# Fitting a minibinder to the helical face of KhpA

The site on KhpA, an RNA-binding protein from the Terrabacteria group, poses a problem of mixed chemistry. Its helices expose phenylalanine, valine and isoleucine side chains alongside serine, glutamine and arginine. A binder has to cover the nonpolar surface without cutting polar groups off from water and other partners.

Target sequence: MKAFVEFVVRSVATRPEAVQVEEAEEAGVRVFRIRVAPEDVGRVIGRQGQVIQAMRTILRAVAARRGERVQVELAQEQPS

Starting minibinder, 69 residues: NNMTEEERKEEIFERLAKRGEILTEIVAETEEDLEEFLEAMRKLAEAAGLPERIPELEKILREKFKKLQ

Predicted complex (target, then binder):
């Protein structure tokens, strides 16, 4: 799952070298946190959210086959 | 970097199709599953700059699904 998310995000980004995908497990949910250059945020979301929703659709289907839950977040969080 | 735009698009397409075949095997049990998956893959291909390759991608993934039946 992580490698697929990285591939998709890097494929749409103008700065693929700035792409980071972190995978975490939190309360039985597998969370993928995507970080991109600020100018690429709109590209990863896509028009009407189509890109990020397409990734979510695919990851949810994979996770369902494994009895897992998944979340995908575009992380522009403050450092802590 | 000597890679042309066409070479990048070809590499992206090849990787998208290869990953798409693997994902088809994992997620597509019914025709309804397949159609939902194809819709998602179309959006990803369009976003990656490959709208003209969508018919070829769908053919590849539909053929994969057919073999699994």
């Amino acid at each position: 799952m992580k490698a697929f998310v990285e591939f998709v995000v890097r494929s749409v980004a103008t700065r693929p070298e700035a792409v980071q995908v972190e995978e975490a497990e939190e309360a039985g949910v597998r969370v993928f946190r995507i970080r991109v250059a600020p100018e690429d945020v709109g590209r990863v979301i896509g028009r009407q959210g189509q890109v990020i929703q397409a990734m979510r659709t695919i990851l949810r289907a994979v996770a369902a086959r494994r009895g897992e839950r998944v979340q995908v977040e575009l992380a522009q969080e403050q450092p802590s | 970097n000597n890679m042309t735009e066409e070479e990048r698009k070809e590499e992206i397409f090849e990787r998208l199709a290869k990953r798409g075949e693997i994902l088809t095997e994992i997620v597509a049990e019914t025709e309804e599953d397949l159609e939902e998956f194809l819709e998602a893959m179309r959006k990803l291909a369009e976003a990656a700059g490959l709208p003209e390759r969508i018919p070829e991608l769908e053919k590849i993934l539909r053929e994969k699904f057919k073999k699994l039946q």

All structures and binding effects described here are computed, and none has been measured in a laboratory.

At the outset, the binder's first helix runs from target S11, F7 and F4 toward V62 and R65, where binder E29 and D33 form salt bridges. Its second helix lies along the target from Q50 to I58. Each round makes one or two swaps in the parent sequence, meaning the best design so far.

## The nonpolar face, from target F7 to I58

Round 1 tries I12E, and predicted recognition of the target is far poorer than in the parent sequence. Binder I12, on the first helix, rests against target F7 and S11, whereas glutamate only grazes them. Binder A40 also loses target T57. A carboxylate is probably a poor replacement for hydrocarbon on this patch, and the swap is dropped.

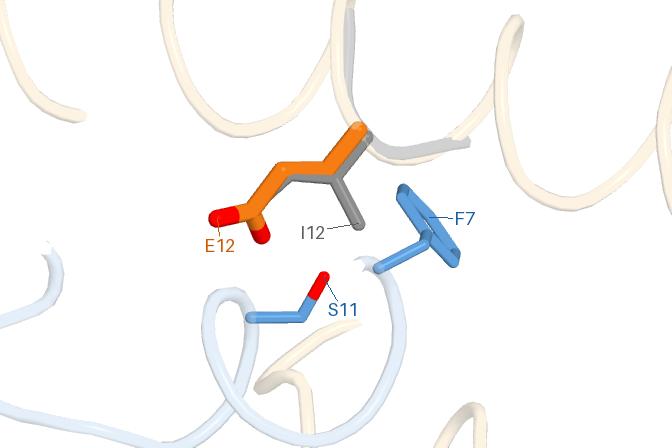
Binder swap I12E beside target F7 and S11, with the old side chain in gray, the new one in orange and target residues in blue. Each close-up shows one of several predicted models, with close polar atoms joined by dashes; the text counts only contacts that most of the models share.

With F37L/A48Y in place in round 2, the binder is predicted to fall far short of the parent sequence. On the second helix, L37 keeps the contact with target I58, and Y48 presses against S11 and V12, which alanine hardly reaches. However, binder I12 loses target F7 and S11, and binder I26 no longer lies against R65. The rigid tyrosine may crowd the interface, although this round cannot separate the swaps. Neither is kept.

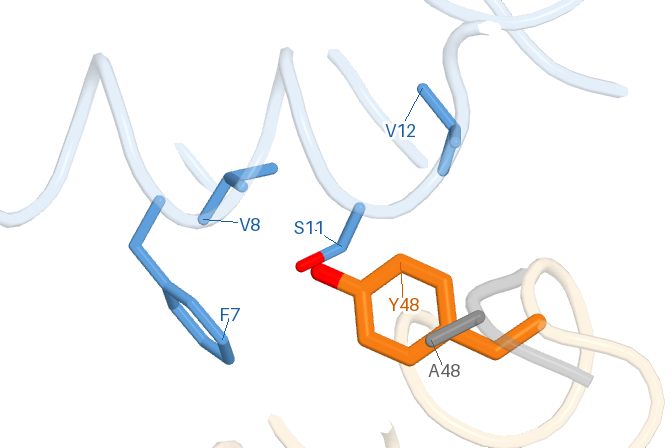
Binder swap A48Y with target F7, V8, S11 and V12.

Round 3 brings V27I/L44W, and the binder is expected to bind much worse. In the parent sequence, V27 meets target A61 and V62 and makes a backbone hydrogen bond to R65, while L44 nestles among target F4, V8 and A54. The variant cannot be placed reliably, so its contacts are unknown. Tryptophan may be too large for the leucine's space, and the pair is discarded.

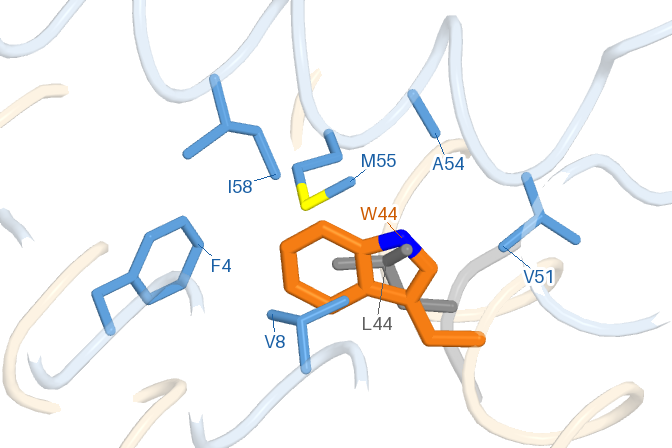
Binder swap L44W with target F4, V8, V51, A54, M55 and I58.

In the F37Q variant of round 4, modelled recognition is far weaker than in the parent sequence. Binder F37 leans on target I58, but glutamine finds no lasting contact, and binder M41 loses I58 too. A polar amide seems to unsettle this nonpolar cluster, so F37 stays.

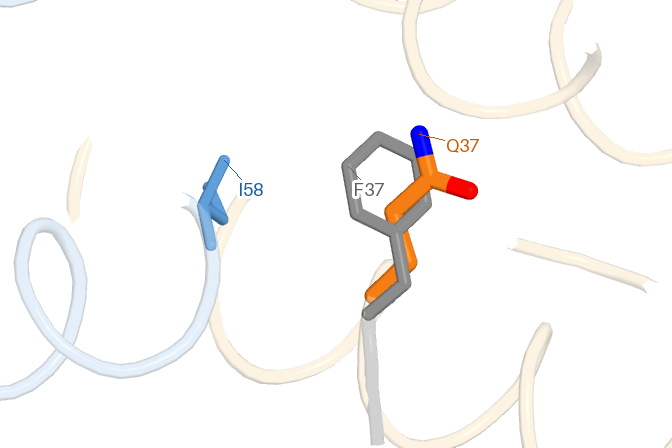
Binder swap F37Q with target I58.

Carrying R15V/L23R in round 5, the binder is computed to underperform the parent sequence by a wide margin. On the first helix, R15 originally lies against target F7, and L23 spans target F4 and I58. The variant has no dependable bound arrangement. Burying a charge at position 23 is a likely cause, though neither swap is tested alone. Both are rejected.

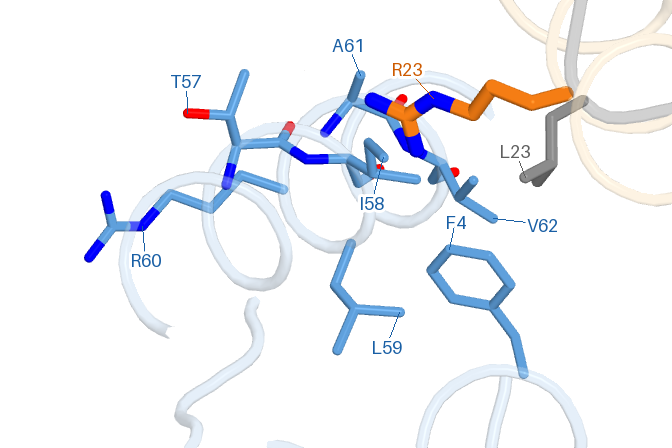
Binder swap L23R, with the variant laid onto the earlier design's pose, beside target F4, T57, I58, L59, R60, A61 and V62.

## Toward target Q50 and R65

Round 6 tests L16A/K43R, and predicted binding is much worse. Binder A16 still touches target F7, but R43 only brushes Q50 and A54, where lysine rests more fully. Binder L44 gains target V51 and binder A48 gains S11, while I12 loses F7 and R19 loses F4. Thinner cover over the target's aromatic rings may outweigh those gains. The parent sequence stands.

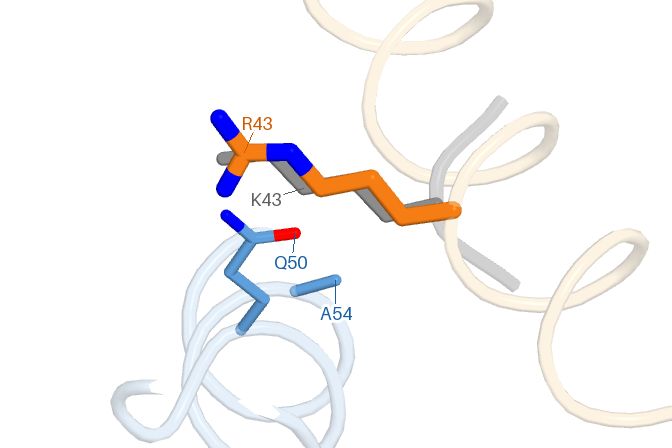
Binder swap K43R with target Q50 and A54.

In round 7's V27A/K43R variant, computed recognition is poorer than in the parent sequence. Binder R43 hydrogen-bonds to target Q50 but gives up A54. Binder A27 keeps target A61 while losing V62 and the backbone hydrogen bond to R65. That arginine also loses its contact with binder I26 and its salt bridge with D33. Loosening at this end plausibly costs more than the new bond returns, and the pair is dropped.

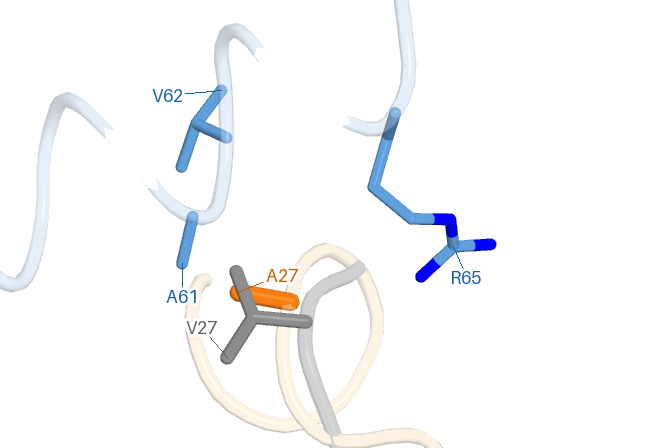
Binder swap V27A with target A61, V62 and R65.

## Around target F4, V8 and T57

With R19F in place in round 8, the binder is predicted to outbind the parent sequence. Binder R19, on the first helix, already lies against target F4 and F7. Phenylalanine keeps both and adds A3. An uncharged ring probably suits these aromatic neighbors better, since it costs less to remove from water. R19F enters the parent sequence.

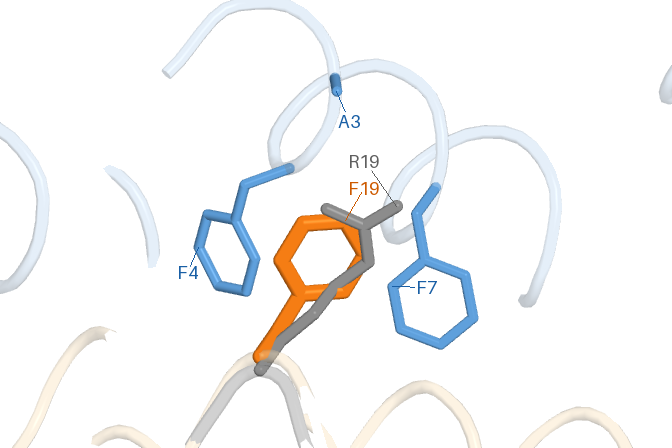
Binder swap R19F with target A3, F4 and F7.

Round 9 adds A40Q/A48M on the second helix, and the binder is expected to bind better than its R19F parent. Q40 retains alanine's contacts with target A54 and I58 and extends to T57. M48 settles against target F7, V8 and S11, where alanine only skims S11 and V12. Meanwhile, binder E36 loses T57, K43 loses A54, and R8 loses a hydrogen bond to the backbone of target R10. The longer, flexible side chains may fill space that alanine leaves open, though neither can be credited alone. Both are carried forward.

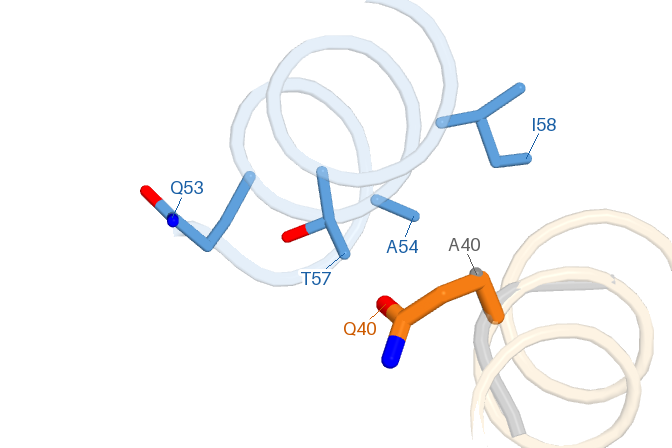
Binder swap A40Q with target Q53, A54, T57 and I58.

## Beside target F7, Q50 and V51

In the R15E variant of round 10, predicted recognition is about equal to that of the new parent sequence. Glutamate lies against target F7 as arginine does, although binder L23 loses target M1. Tolerance of a charge reversal suggests that this contact uses the side chain's carbon stem. The swap is not adopted.

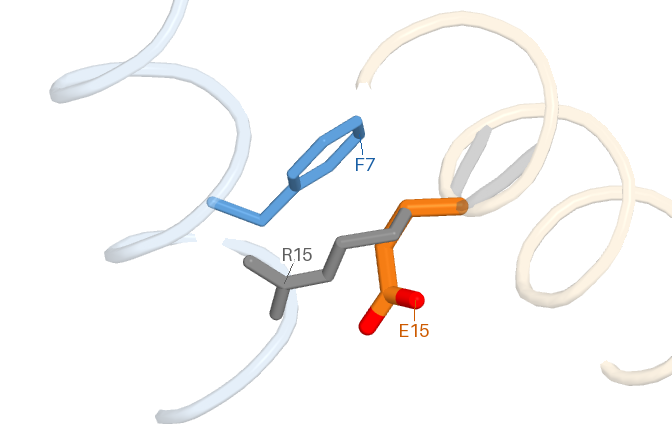
Binder swap R15E with target F7.

With K43F in round 11, the modelled binder roughly matches the parent sequence. Either side chain rests on target Q50, and binder L23 again loses M1. A ring presumably has little to gain against a polar glutamine, and K43 stays.

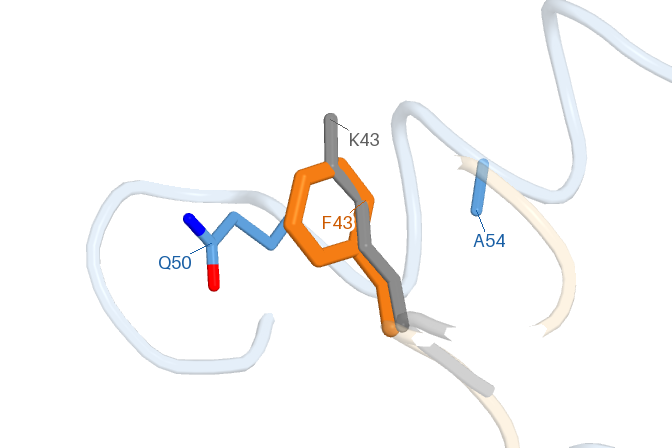
Binder swap K43F with target Q50 and A54.

Round 12 combines them as R15E/K43F, and expected binding is about the same. Binder E15 keeps target F7, F43 keeps Q50, and the contact between L23 and target M1 lapses. The pairing reveals no hidden benefit and is set aside.

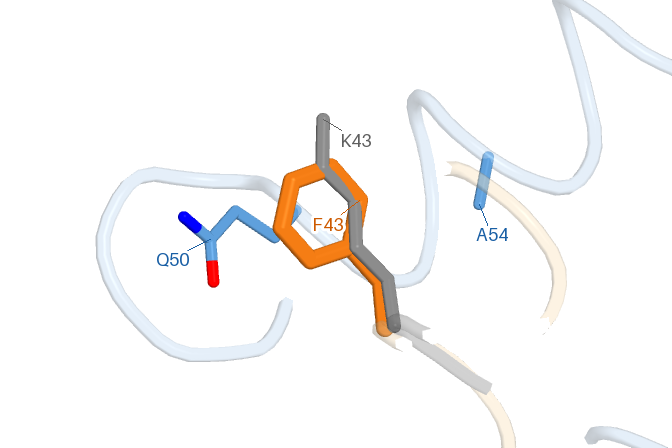
Binder swap K43F, from the R15E/K43F pair, with target Q50 and A54.

For R15E/A47G in round 13, computed recognition is essentially level with the parent sequence. Binder E15 still meets target F7. A47 only grazes target V12 and V51, and glycine makes similarly faint contact with those and Q50, while binder K43 regains A54. The lost methyl group apparently contributes little. Neither swap is kept.

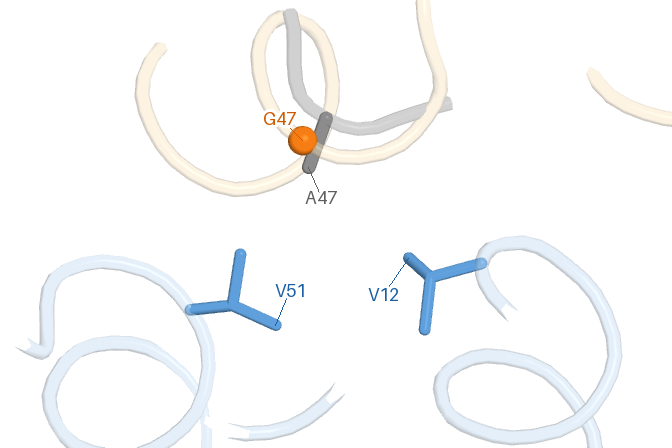
Binder swap A47G with target V12 and V51.

## Target I58 to R65, and the binder's third helix

With V27I/F37L in round 14, the binder is predicted to roughly match the parent sequence, which is retained. I27 keeps target A61 and V62 and adds contact with R65, including a backbone hydrogen bond. L37 takes over from phenylalanine against target I58. Leucine thus seems adequate where glutamine was not, which points toward A48Y as the trouble in round 2, albeit in a different parent.

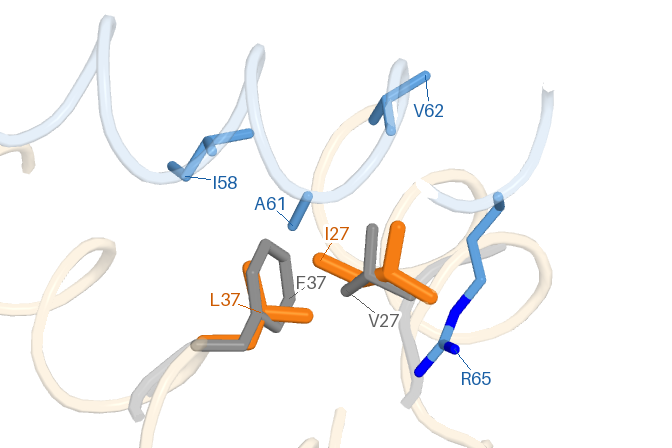
Binder swaps V27I/F37L with target I58, A61, V62 and R65.

Round 15 tries P51A, and the binder is expected to bind about as well as before. Neither residue at this third-helix position holds a contact with the target, which probably explains the indifference. Binder L23 loses target M1, and the swap is left out.

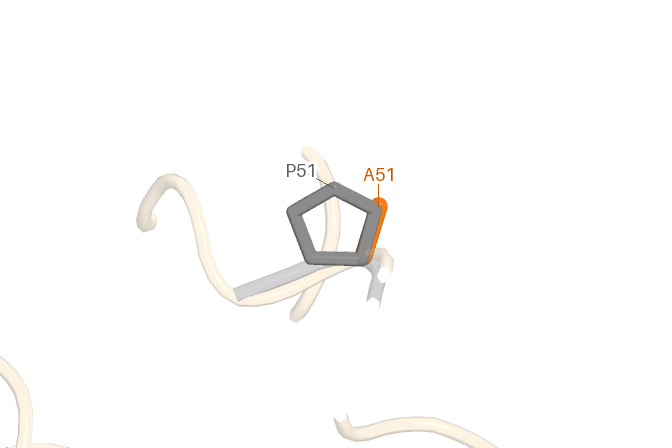
Binder swap P51A, with no target residue near enough to draw.

In the V27I variant of round 16, modelled recognition is about equal to that of the parent sequence. Isoleucine preserves the contacts with target A61 and V62 and adds a backbone hydrogen bond to R65, while binder L23 loses M1. The swap is not kept, but its neutrality suggests that L44W drove the decline in round 3, again allowing for the changed parent.

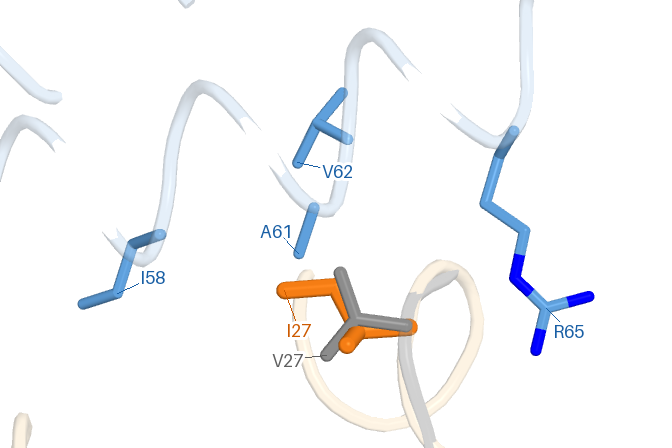
Binder swap V27I with target I58, A61, V62 and R65.

## The whole interface

The best design overall is R19F/A40Q/A48M. It is predicted to bind better than the start, and its interface is modelled with confidence.

Final sequence: NNMTEEERKEEIFERLAKFGEILTEIVAETEEDLEEFLEQMRKLAEAMGLPERIPELEKILREKFKKLQ

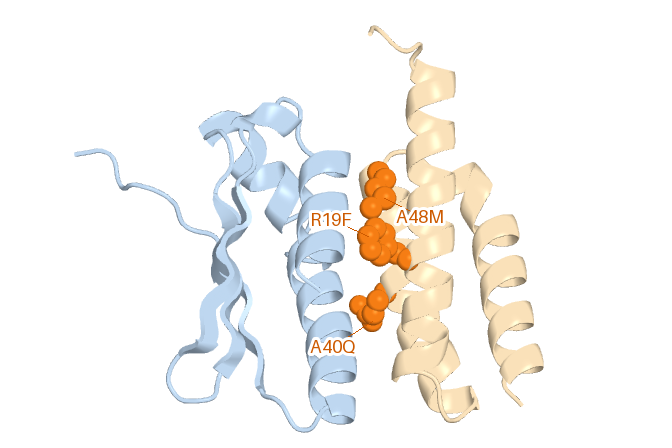
The final complex, with the target in pale blue, the binder in pale orange and side chains that differ from the start as orange spheres.

The predictions favor continuous nonpolar cover over target F4, F7, V8 and I58. On the binder's first helix, that means aliphatic side chains at 12, 16 and 23, an aromatic ring at 19, and valine or isoleucine at 27, with nearby E29 pairing with target R65. On the second helix, they favor phenylalanine or leucine at 37, leucine at 44, and glutamine at 40 together with methionine at 48. Binder positions 15, 43, 47 and 51 accept some variation without predicted gain.

The clearest things to avoid are a negative charge at 12 and a polar amide at 37. Paired swaps also argue, less directly, against arginine at 23, bulky rings at 44 or 48, and trimming 16 or 27 to alanine.